Mutating a nanobody against HigA

The target was the killer suppression protein HigA from Alteromonas mediterranea. The site was a mostly helical surface, bordered by a strand and a loop.

Target sequence: MNIQFISSELRELCNSKVNLENRFDTKTASILGRRLTQLAAAESLNEFSPEGSAPMKCSCDRNYSNLFKVPVGRDLNLTFTCDLTLASNDPNDWEKITSIKIEKIGSAKA

Starting nanobody (VHH, 114 residues): QVQLQESGGGLVQAGGSLRLSCAASGSISSVKAMGWYRQAPGKQREFVAISLFGNTKYAGSVKGRFTISRDNAKNTVYLQMNSLEPEDTAVYYCNVYLFATQYWGQGTQVTVSA

The two are predicted to dock like this:
Amino acid sequence: MNIQFISSELRELCNSKVNLENRFDTKTASILGRRLTQLAAAESLNEFSPEGSAPMKCSCDRNYSNLFKVPVGRDLNLTFTCDLTLASNDPNDWEKITSIKIEKIGSAKA
Amino acid sequence: QVQLQESGGGLVQAGGSLRLSCAASGSISSVKAMGWYRQAPGKQREFVAISLFGNTKYAGSVKGRFTISRDNAKNTVYLQMNSLEPEDTAVYYCNVYLFATQYWGQGTQVTVSA
Repeated sequence: MNIQFISSELRELCNSKVNLENRFDTKTASILGRRLTQLAAAESLNEFSPEGSAPMKCSCDRNYSNLFKVPVGRDLNLTFTCDLTLASNDPNDWEKITSIKIEKIGSAKA
Repeated sequence: QVQLQESGGGLVQAGGSLRLSCAASGSISSVKAMGWYRQAPGKQREFVAISLFGNTKYAGSVKGRFTISRDNAKNTVYLQMNSLEPEDTAVYYCNVYLFATQYWGQGTQVTVSA
């Protein structure tokens, strides 16, 4: 998929092993790097649907159908959006989502 | 800072075989995803094959005919293309994923004549 970032600062953080390890512990940085690579290498978001074949699962926000997250270990989520014209809470429509924007890395409880 | 060098393209008759190579250099110790895409004239670039964290995936149109492999010591990915058809004619691009960033080679021409 095409991967965009909400800011150049987030893009630089997410694309540097050293920066990720400095910001997070080594284990968390490794998992986050794996999540970013899995998203970038997929053809569409459908691969990560609840019924998809991939082991990594993506969830859609209950209130915003263009807002998605994947777990990064137990404590963090990687949060991203798609174009509003492609927004859908029906995972069958995620085949059309081939470009996403990374919004943040945040606590899974907040 | 990843450089990609592709080789192995050329002209082959239908039913023939070619082996493409792509060597990655630079800051390559973190590369876990290397693959192949292709672009035929007048078409969009399409997925062919990827080696992703030790697992392989193929486009449906090439499954069973093409085999991707990787030499980790050389950071080189290969595409063995068997039973080539005229529809496989394209520029073949090697790519690597370093986290969310993609790096692309310049491409190698594969032409399959009837």

All structures and outcomes described here were predicted by a model, and none was measured. Residues are numbered sequentially along each chain, not by an antibody scheme.

At the start, the binder's CDR3 loop lay across the site, with Tyr97 against target Ala40 and Ala41, and Phe99, Ala100 and Thr101 gathered around target Asn15. In CDR2, Leu52 met target Ala41, Phe53 rested on target Arg34 and Thr37, and Lys57 formed a salt bridge with target Glu47. Framework Phe47 touched target Glu43. Each mutant was made from, and compared with, the best design so far, called the working design.

L52G made the nanobody far less likely to bind, by the model. Leucine had rested against target Ala41, and with glycine there was no reliable placement of the binder. Glycine removes the side chain and loosens the backbone, so either lost packing or a less ordered CDR2 could have been responsible. Leu52 stayed.

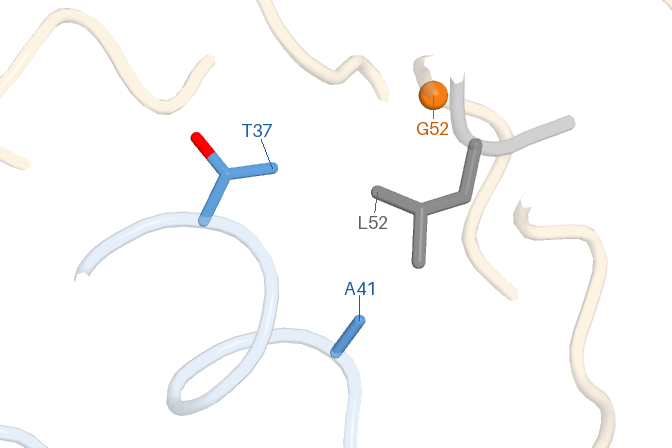
L52G beside target Thr37 and Ala41, with the old side chain in gray, the new in orange and target residues in blue. In every panel, a dashed line is a polar contact in that particular model; the discussion ignores those that don't recur across predictions.

Y97F+F99Y+T101L was more likely to bind, by the model, and became the working design. Phe97 covered target Ala40 and Ala41 as tyrosine had. Tyr99 stayed against target Asn15, Lys17 and Gly33 and kept the hydrogen bond from its backbone to target Thr37. Leu101 exchanged threonine's hydrogen bonding with target Asn15 for simple packing. Those polar contacts were evidently dispensable here, though no single mutation could be credited with the gain.

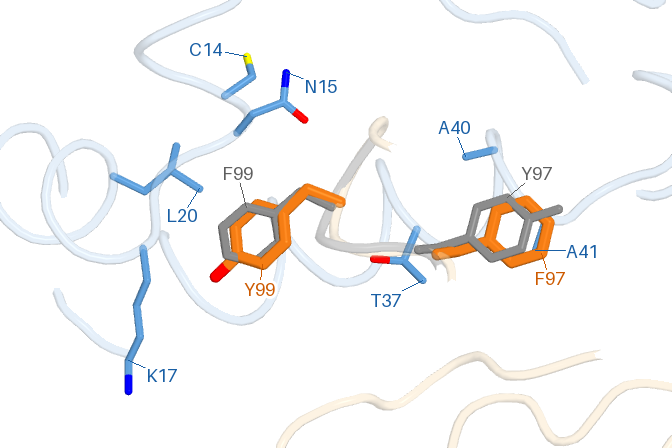
F99Y and Y97F with target residues including Asn15, Lys17, Thr37, Ala40 and Ala41.

With I50L, the modelled likelihood of binding rose, and the mutation was carried forward. Isoleucine had only grazed target Ala41, whereas leucine settled against it. The two are the same size, but leucine branches farther from the backbone, which probably brought its tip closer to the alanine's methyl group.

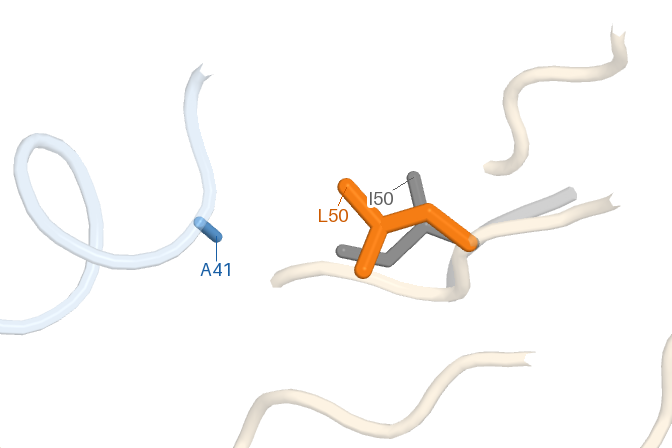
I50L next to target Ala41.

L50V+K57R+Y99A+L101F left the binder far less likely to bind in the prediction and was dropped. No dependable complex emerged, so new contacts could not be read. Alanine removed the ring that had lain on target Asn15, Lys17 and Gly33, and valine shortened the reach toward target Ala41. Both were plausible costs, but neither was isolated.

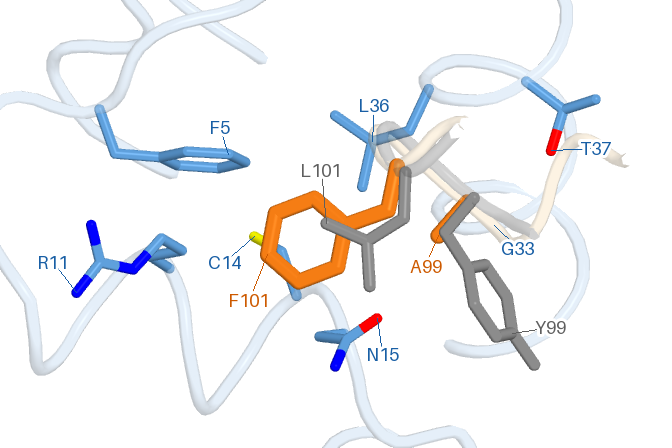
Y99A and L101F near target Phe5, Asn15, Gly33, Leu36 and Thr37.

The model judged L50Y+F53L+K57E+Y99A far less likely to bind and could not settle on its position. This discarded mutant lost the rings at binder positions 53 and 99 and added bulk near target Ala41. It also put a negative charge where Lys57 had paired with target Glu47, which would be expected to turn attraction into repulsion.

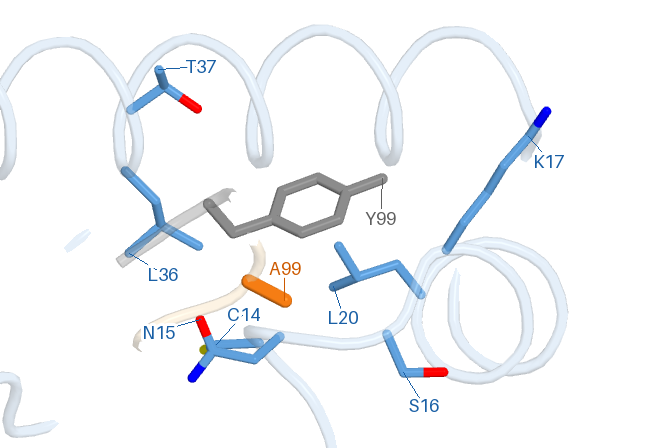
Y99A laid onto the earlier design's pose, near target Asn15, Lys17, Leu20 and Thr37.

S29D, in CDR1, lowered the predicted likelihood of binding and was not kept. Neither serine nor aspartate made a lasting contact with the target, so the contacts did not explain the result.

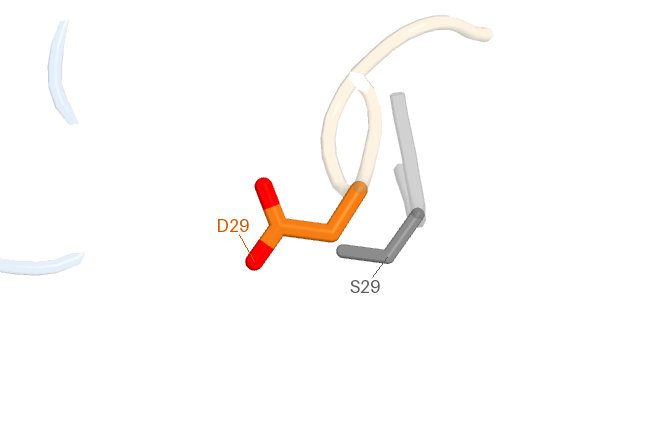
S29D, with no target residue close enough to be drawn.

A100W was far less likely to bind, by the model. Alanine had fitted against target Ile3 and Phe5 while its backbone hydrogen-bonded to target Asn15, and tryptophan gave no trustworthy arrangement. A hydrophobic patch does not always reward a larger side chain, and this one probably lacked room for an indole ring. Ala100 was retained.

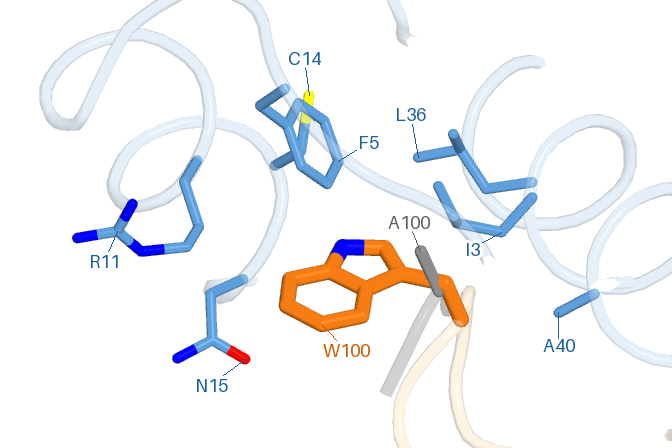
A100W among target Ile3, Phe5, Asn15, Leu36 and Ala40.

For L52M+F53V+Y99P, predicted binding became far less likely, and the working design stood. The binder could not be placed with confidence. Valine removed the ring spanning target Arg34, Thr37 and Gln38. Proline removed the ring beside target Asn15, and it also restricts the backbone and lacks an amide hydrogen to donate. Any of the mutations could have contributed.

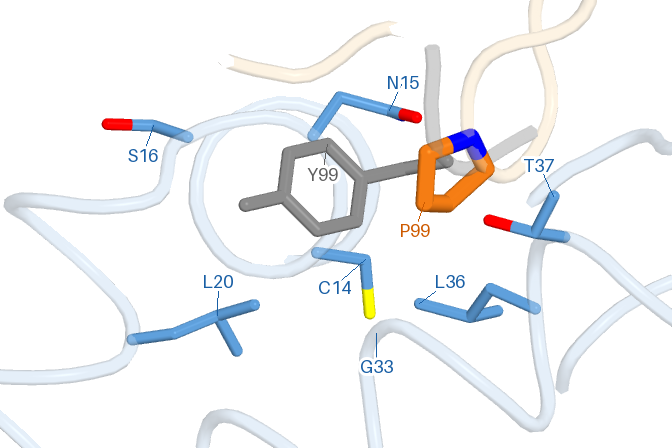
Y99P laid onto the earlier design's pose, near target Asn15, Gly33, Leu36 and Thr37.

L50T+F53L+K57R+L101M came out far less likely to bind in the model and was set aside. Thr50 lost hold of target Ala41, and Leu53 kept target Arg34 but gave up Thr37 and Gln38. Met101 still met target Asn15. Arg57 preserved the salt bridge and added a hydrogen bond to the backbone of target Ala41. Elsewhere, binder Val31 and Leu52 gained packing, while binder Gln102 lost a hydrogen bond to the backbone of target Met1. The new contacts apparently did not make up for the old.

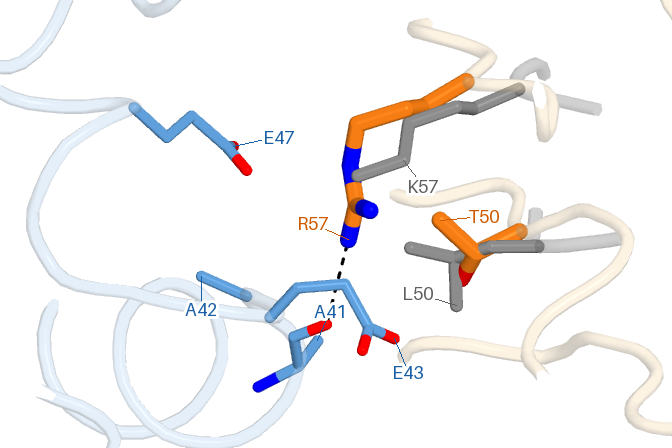
K57R and L50T with target Ala41, Ala42, Glu43 and Glu47.

S29D+V31M+K32I+F97Y made binding more likely, by the model, and all four mutations entered the working design. CDR1 now joined the interface. Asp29 lay against target Lys17, and Met31 reached target Gly33 and Arg34 while its backbone hydrogen-bonded to target Thr37. Ile32 made no stable contact, and Tyr97 covered the same alanines as before. Binder Leu52 picked up target Gln38 and binder Tyr99 picked up target Leu36, although the contacts of binder Leu50 and Gln102 lapsed.

The longer, flexible methionine offered a plausible explanation, but it was not tested alone. S29D had been unfavorable by itself, so it either behaved differently in this company or was outweighed.

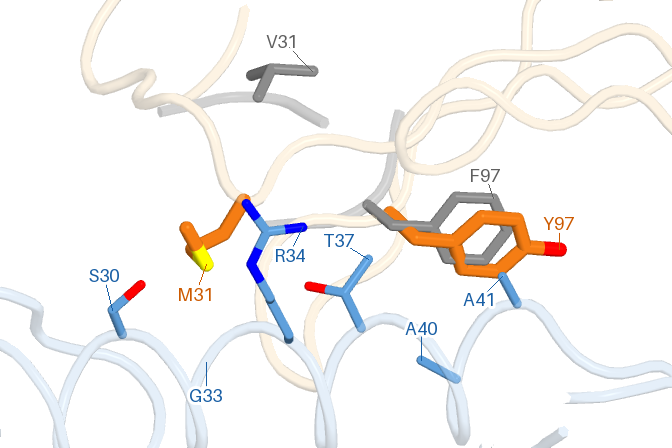
F97Y and V31M with target Ser30, Gly33, Arg34, Thr37, Ala40 and Ala41.

The model found Y99H less likely to bind, so tyrosine remained. Histidine added hydrogen bonding to the target backbone at Cys14 and Thr37, but it no longer reached target Lys17 or Leu20. Binder Phe47 and Leu52 also lost their packing. The larger ring's coverage seemed to be worth more than extra polar contacts.

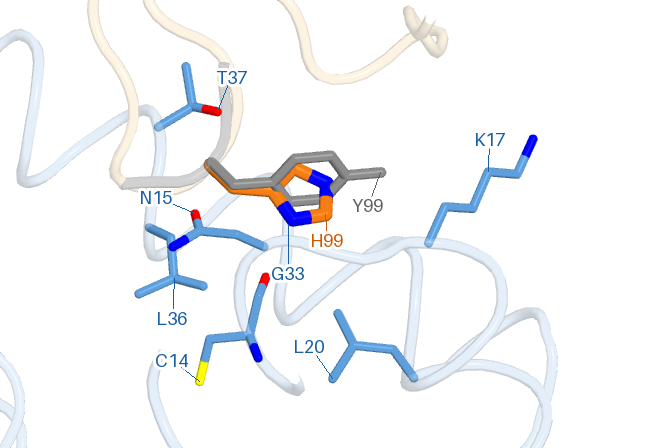
Y99H among target Cys14, Asn15, Lys17, Leu20, Gly33, Leu36 and Thr37.

F53Y reduced the modelled chance of binding and was not adopted. The ring still lay on target Arg34, Thr37 and Gln38, and it gained a hydrogen bond to Thr37, so the contacts showed no obvious loss. A hydroxyl must shed water to enter an interface, and the new bond may not have repaid that cost.

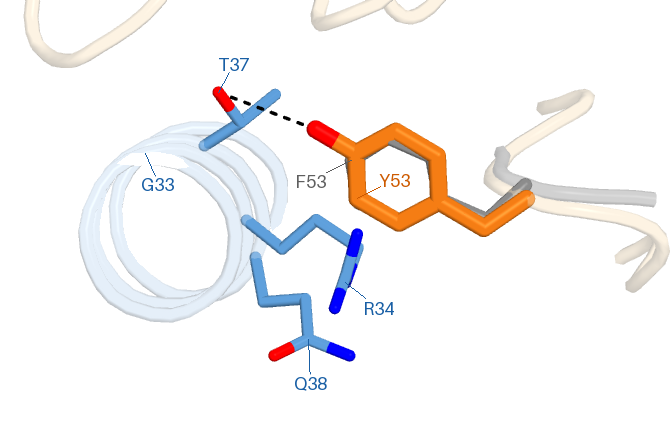
F53Y against target Gly33, Arg34, Thr37 and Gln38.

A33Q+K57N+Y99Q was far less likely to bind, by the model, and went no further. It yielded no convincing complex. Neutral Asn57 could not form the salt bridge to target Glu47, Gln99 lacked an aromatic face, and Gln33 added bulk where alanine had just brushed target Thr37. Their effects could not be separated.

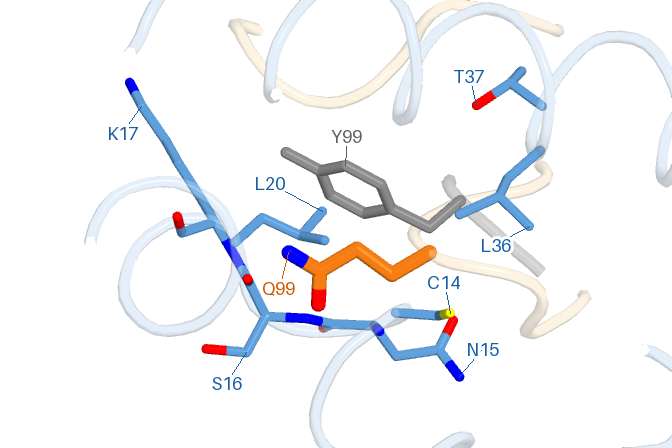
Y99Q laid onto the earlier design's pose, near target Asn15, Lys17, Leu20 and Leu36.

With D29S+M31L+Y99F+L101T, the predicted likelihood of binding fell steeply, leaving the working design unchanged. Ser29 let go of target Lys17, and Leu31 only skimmed target Ser30 and Thr37. Phe99 touched target Ser16 but lost Leu20 and Leu36, and binder Phe47 parted from target Glu43. Thr101 regained a hydrogen bond to target Asn15, which apparently could not offset the thinner packing.

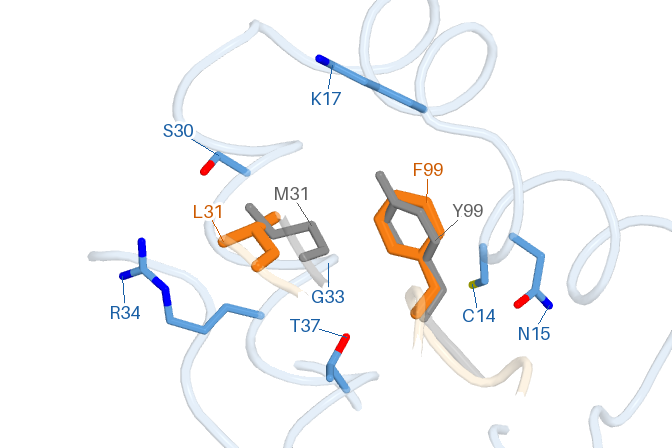
Y99F and M31L with target Asn15, Lys17, Ser30, Gly33, Arg34 and Thr37.

D29S+M31L+I32F+L101R was rejected as far less likely to bind in the model. Ser29 again lost target Lys17. Leu31 met target Ser30 and Gly33 but lacked methionine's contact with Arg34 and the backbone hydrogen bond to Thr37. Phe32 scarcely reached the target, and Arg101 stayed on target Asn15. Binder Phe47, Leu52 and Tyr99 lost some packing too. Since Tyr99 was present this time, the result pointed toward the CDR1 mutations shared with the previous mutant, without proving their role.

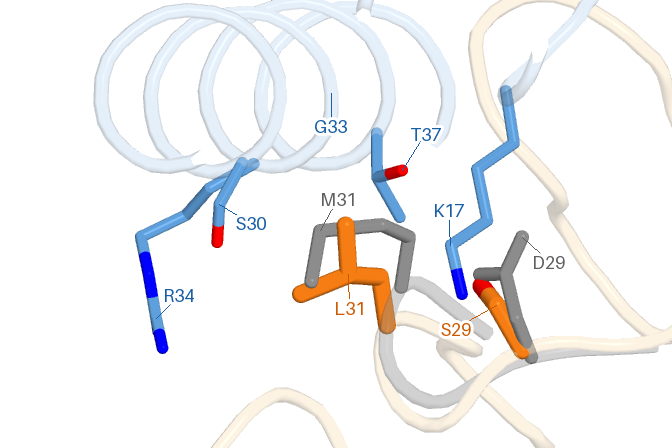
M31L and D29S with target Lys17, Ser30, Gly33, Arg34 and Thr37.

The model rated D29E+Y97K+L98D+Y99R far less likely to bind, and it was discarded. Glu29, Lys97 and Asp98 kept the same target neighbors as their predecessors, while Arg99 lost target Lys17 and Leu20. These modest changes explained the large drop only in part. Placing charges against nonpolar target residues such as Ala40, Ala41 and Leu36 was probably costly even where contact survived.

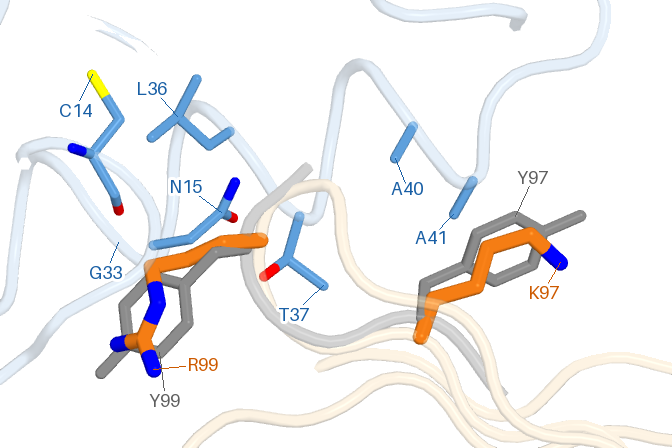
Y99R and Y97K with target Asn15, Gly33, Leu36, Thr37, Ala40 and Ala41.

F53L+K57R+Y99L made binding far less likely, by the model, and was not carried forward. Leu53 held only target Arg34, and Leu99 gained target Ser16 but lost Lys17, Leu20 and Leu36. Arg57 kept its salt bridge and hydrogen-bonded to the backbone of target Ala41, and binder Asp29 formed a salt bridge with target Lys17. Once more, polar gains did not appear to replace broad aromatic surfaces.

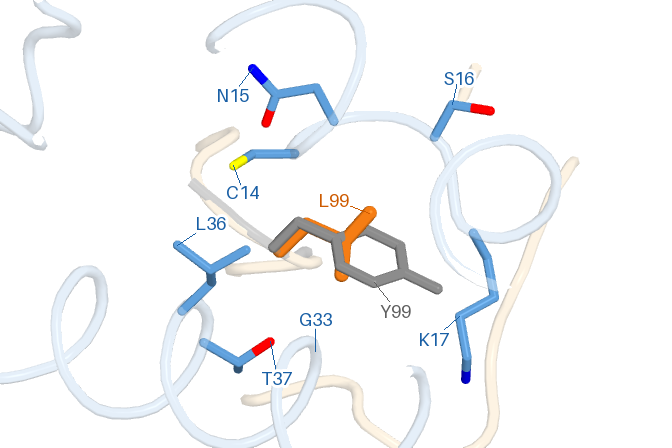
Y99L among target Asn15, Ser16, Lys17, Gly33, Leu36 and Thr37.

L98H was about as likely to bind as the working design, by the model, and leucine was kept. Both side chains made only glancing contact with target Asn15 and Thr37, which suggested a tolerant position. Binder Phe47, Leu52 and Tyr99 lost their packing on target Glu43, Gln38 and Leu36, respectively, with no clear penalty.

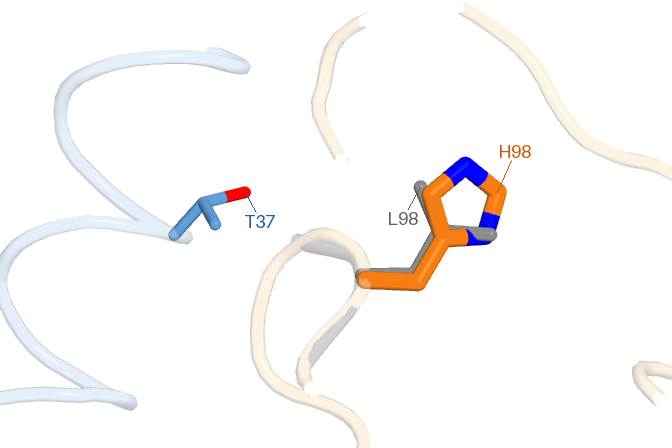
L98H beside target Thr37.

The best design overall was the working design produced by S29D+V31M+K32I+F97Y. It differed from the start by S29D+V31M+K32I+I50L+F99Y+T101L, since position 97 had returned to tyrosine. By the model, it was far more likely to bind than the starting nanobody, and its interface was predicted with confidence.

Final sequence: QVQLQESGGGLVQAGGSLRLSCAASGSIDSMIAMGWYRQAPGKQREFVALSLFGNTKYAGSVKGRFTISRDNAKNTVYLQMNSLEPEDTAVYYCNVYLYALQYWGQGTQVTVSA

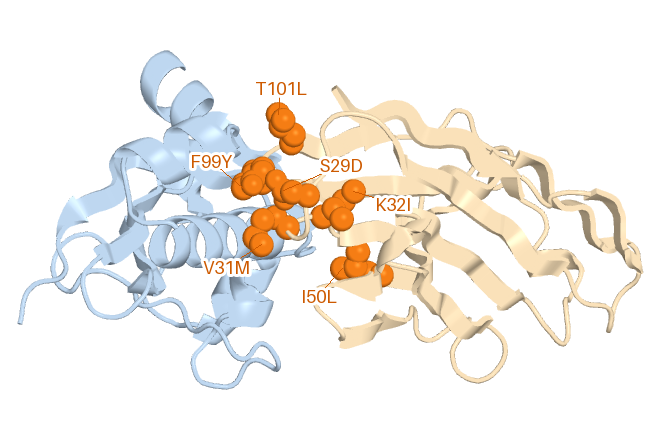
The whole final complex, with the target in pale blue, the binder in pale orange and side chains that differ from the start as orange spheres.

For this target, the predictions favored aromatic rings spread across the helical surface. Binder position 99 did best with tyrosine, spanning target Asn15, Lys17, Leu20, Gly33 and Leu36 with its backbone bonded to Thr37. Position 53 preferred phenylalanine over target Arg34, Thr37 and Gln38, while position 97 accepted either ring against target Ala40 and Ala41. Around these, the predictions favored a small Ala100 by target Ile3 and Phe5, and leucine at binder positions 50 and 52. Support for binder Met31, Asp29, Leu101 and the Lys57 salt bridge to target Glu47 came only from combined mutations and was less certain.

The predictions disfavored glycine at binder position 52, tryptophan at 100, tyrosine at 53 and histidine at 99, along with combinations that stripped away the rings or removed the positive charge at 57. An added hydrogen bond was not in itself a sign of better predicted binding, particularly when well-fitted packing was lost alongside it.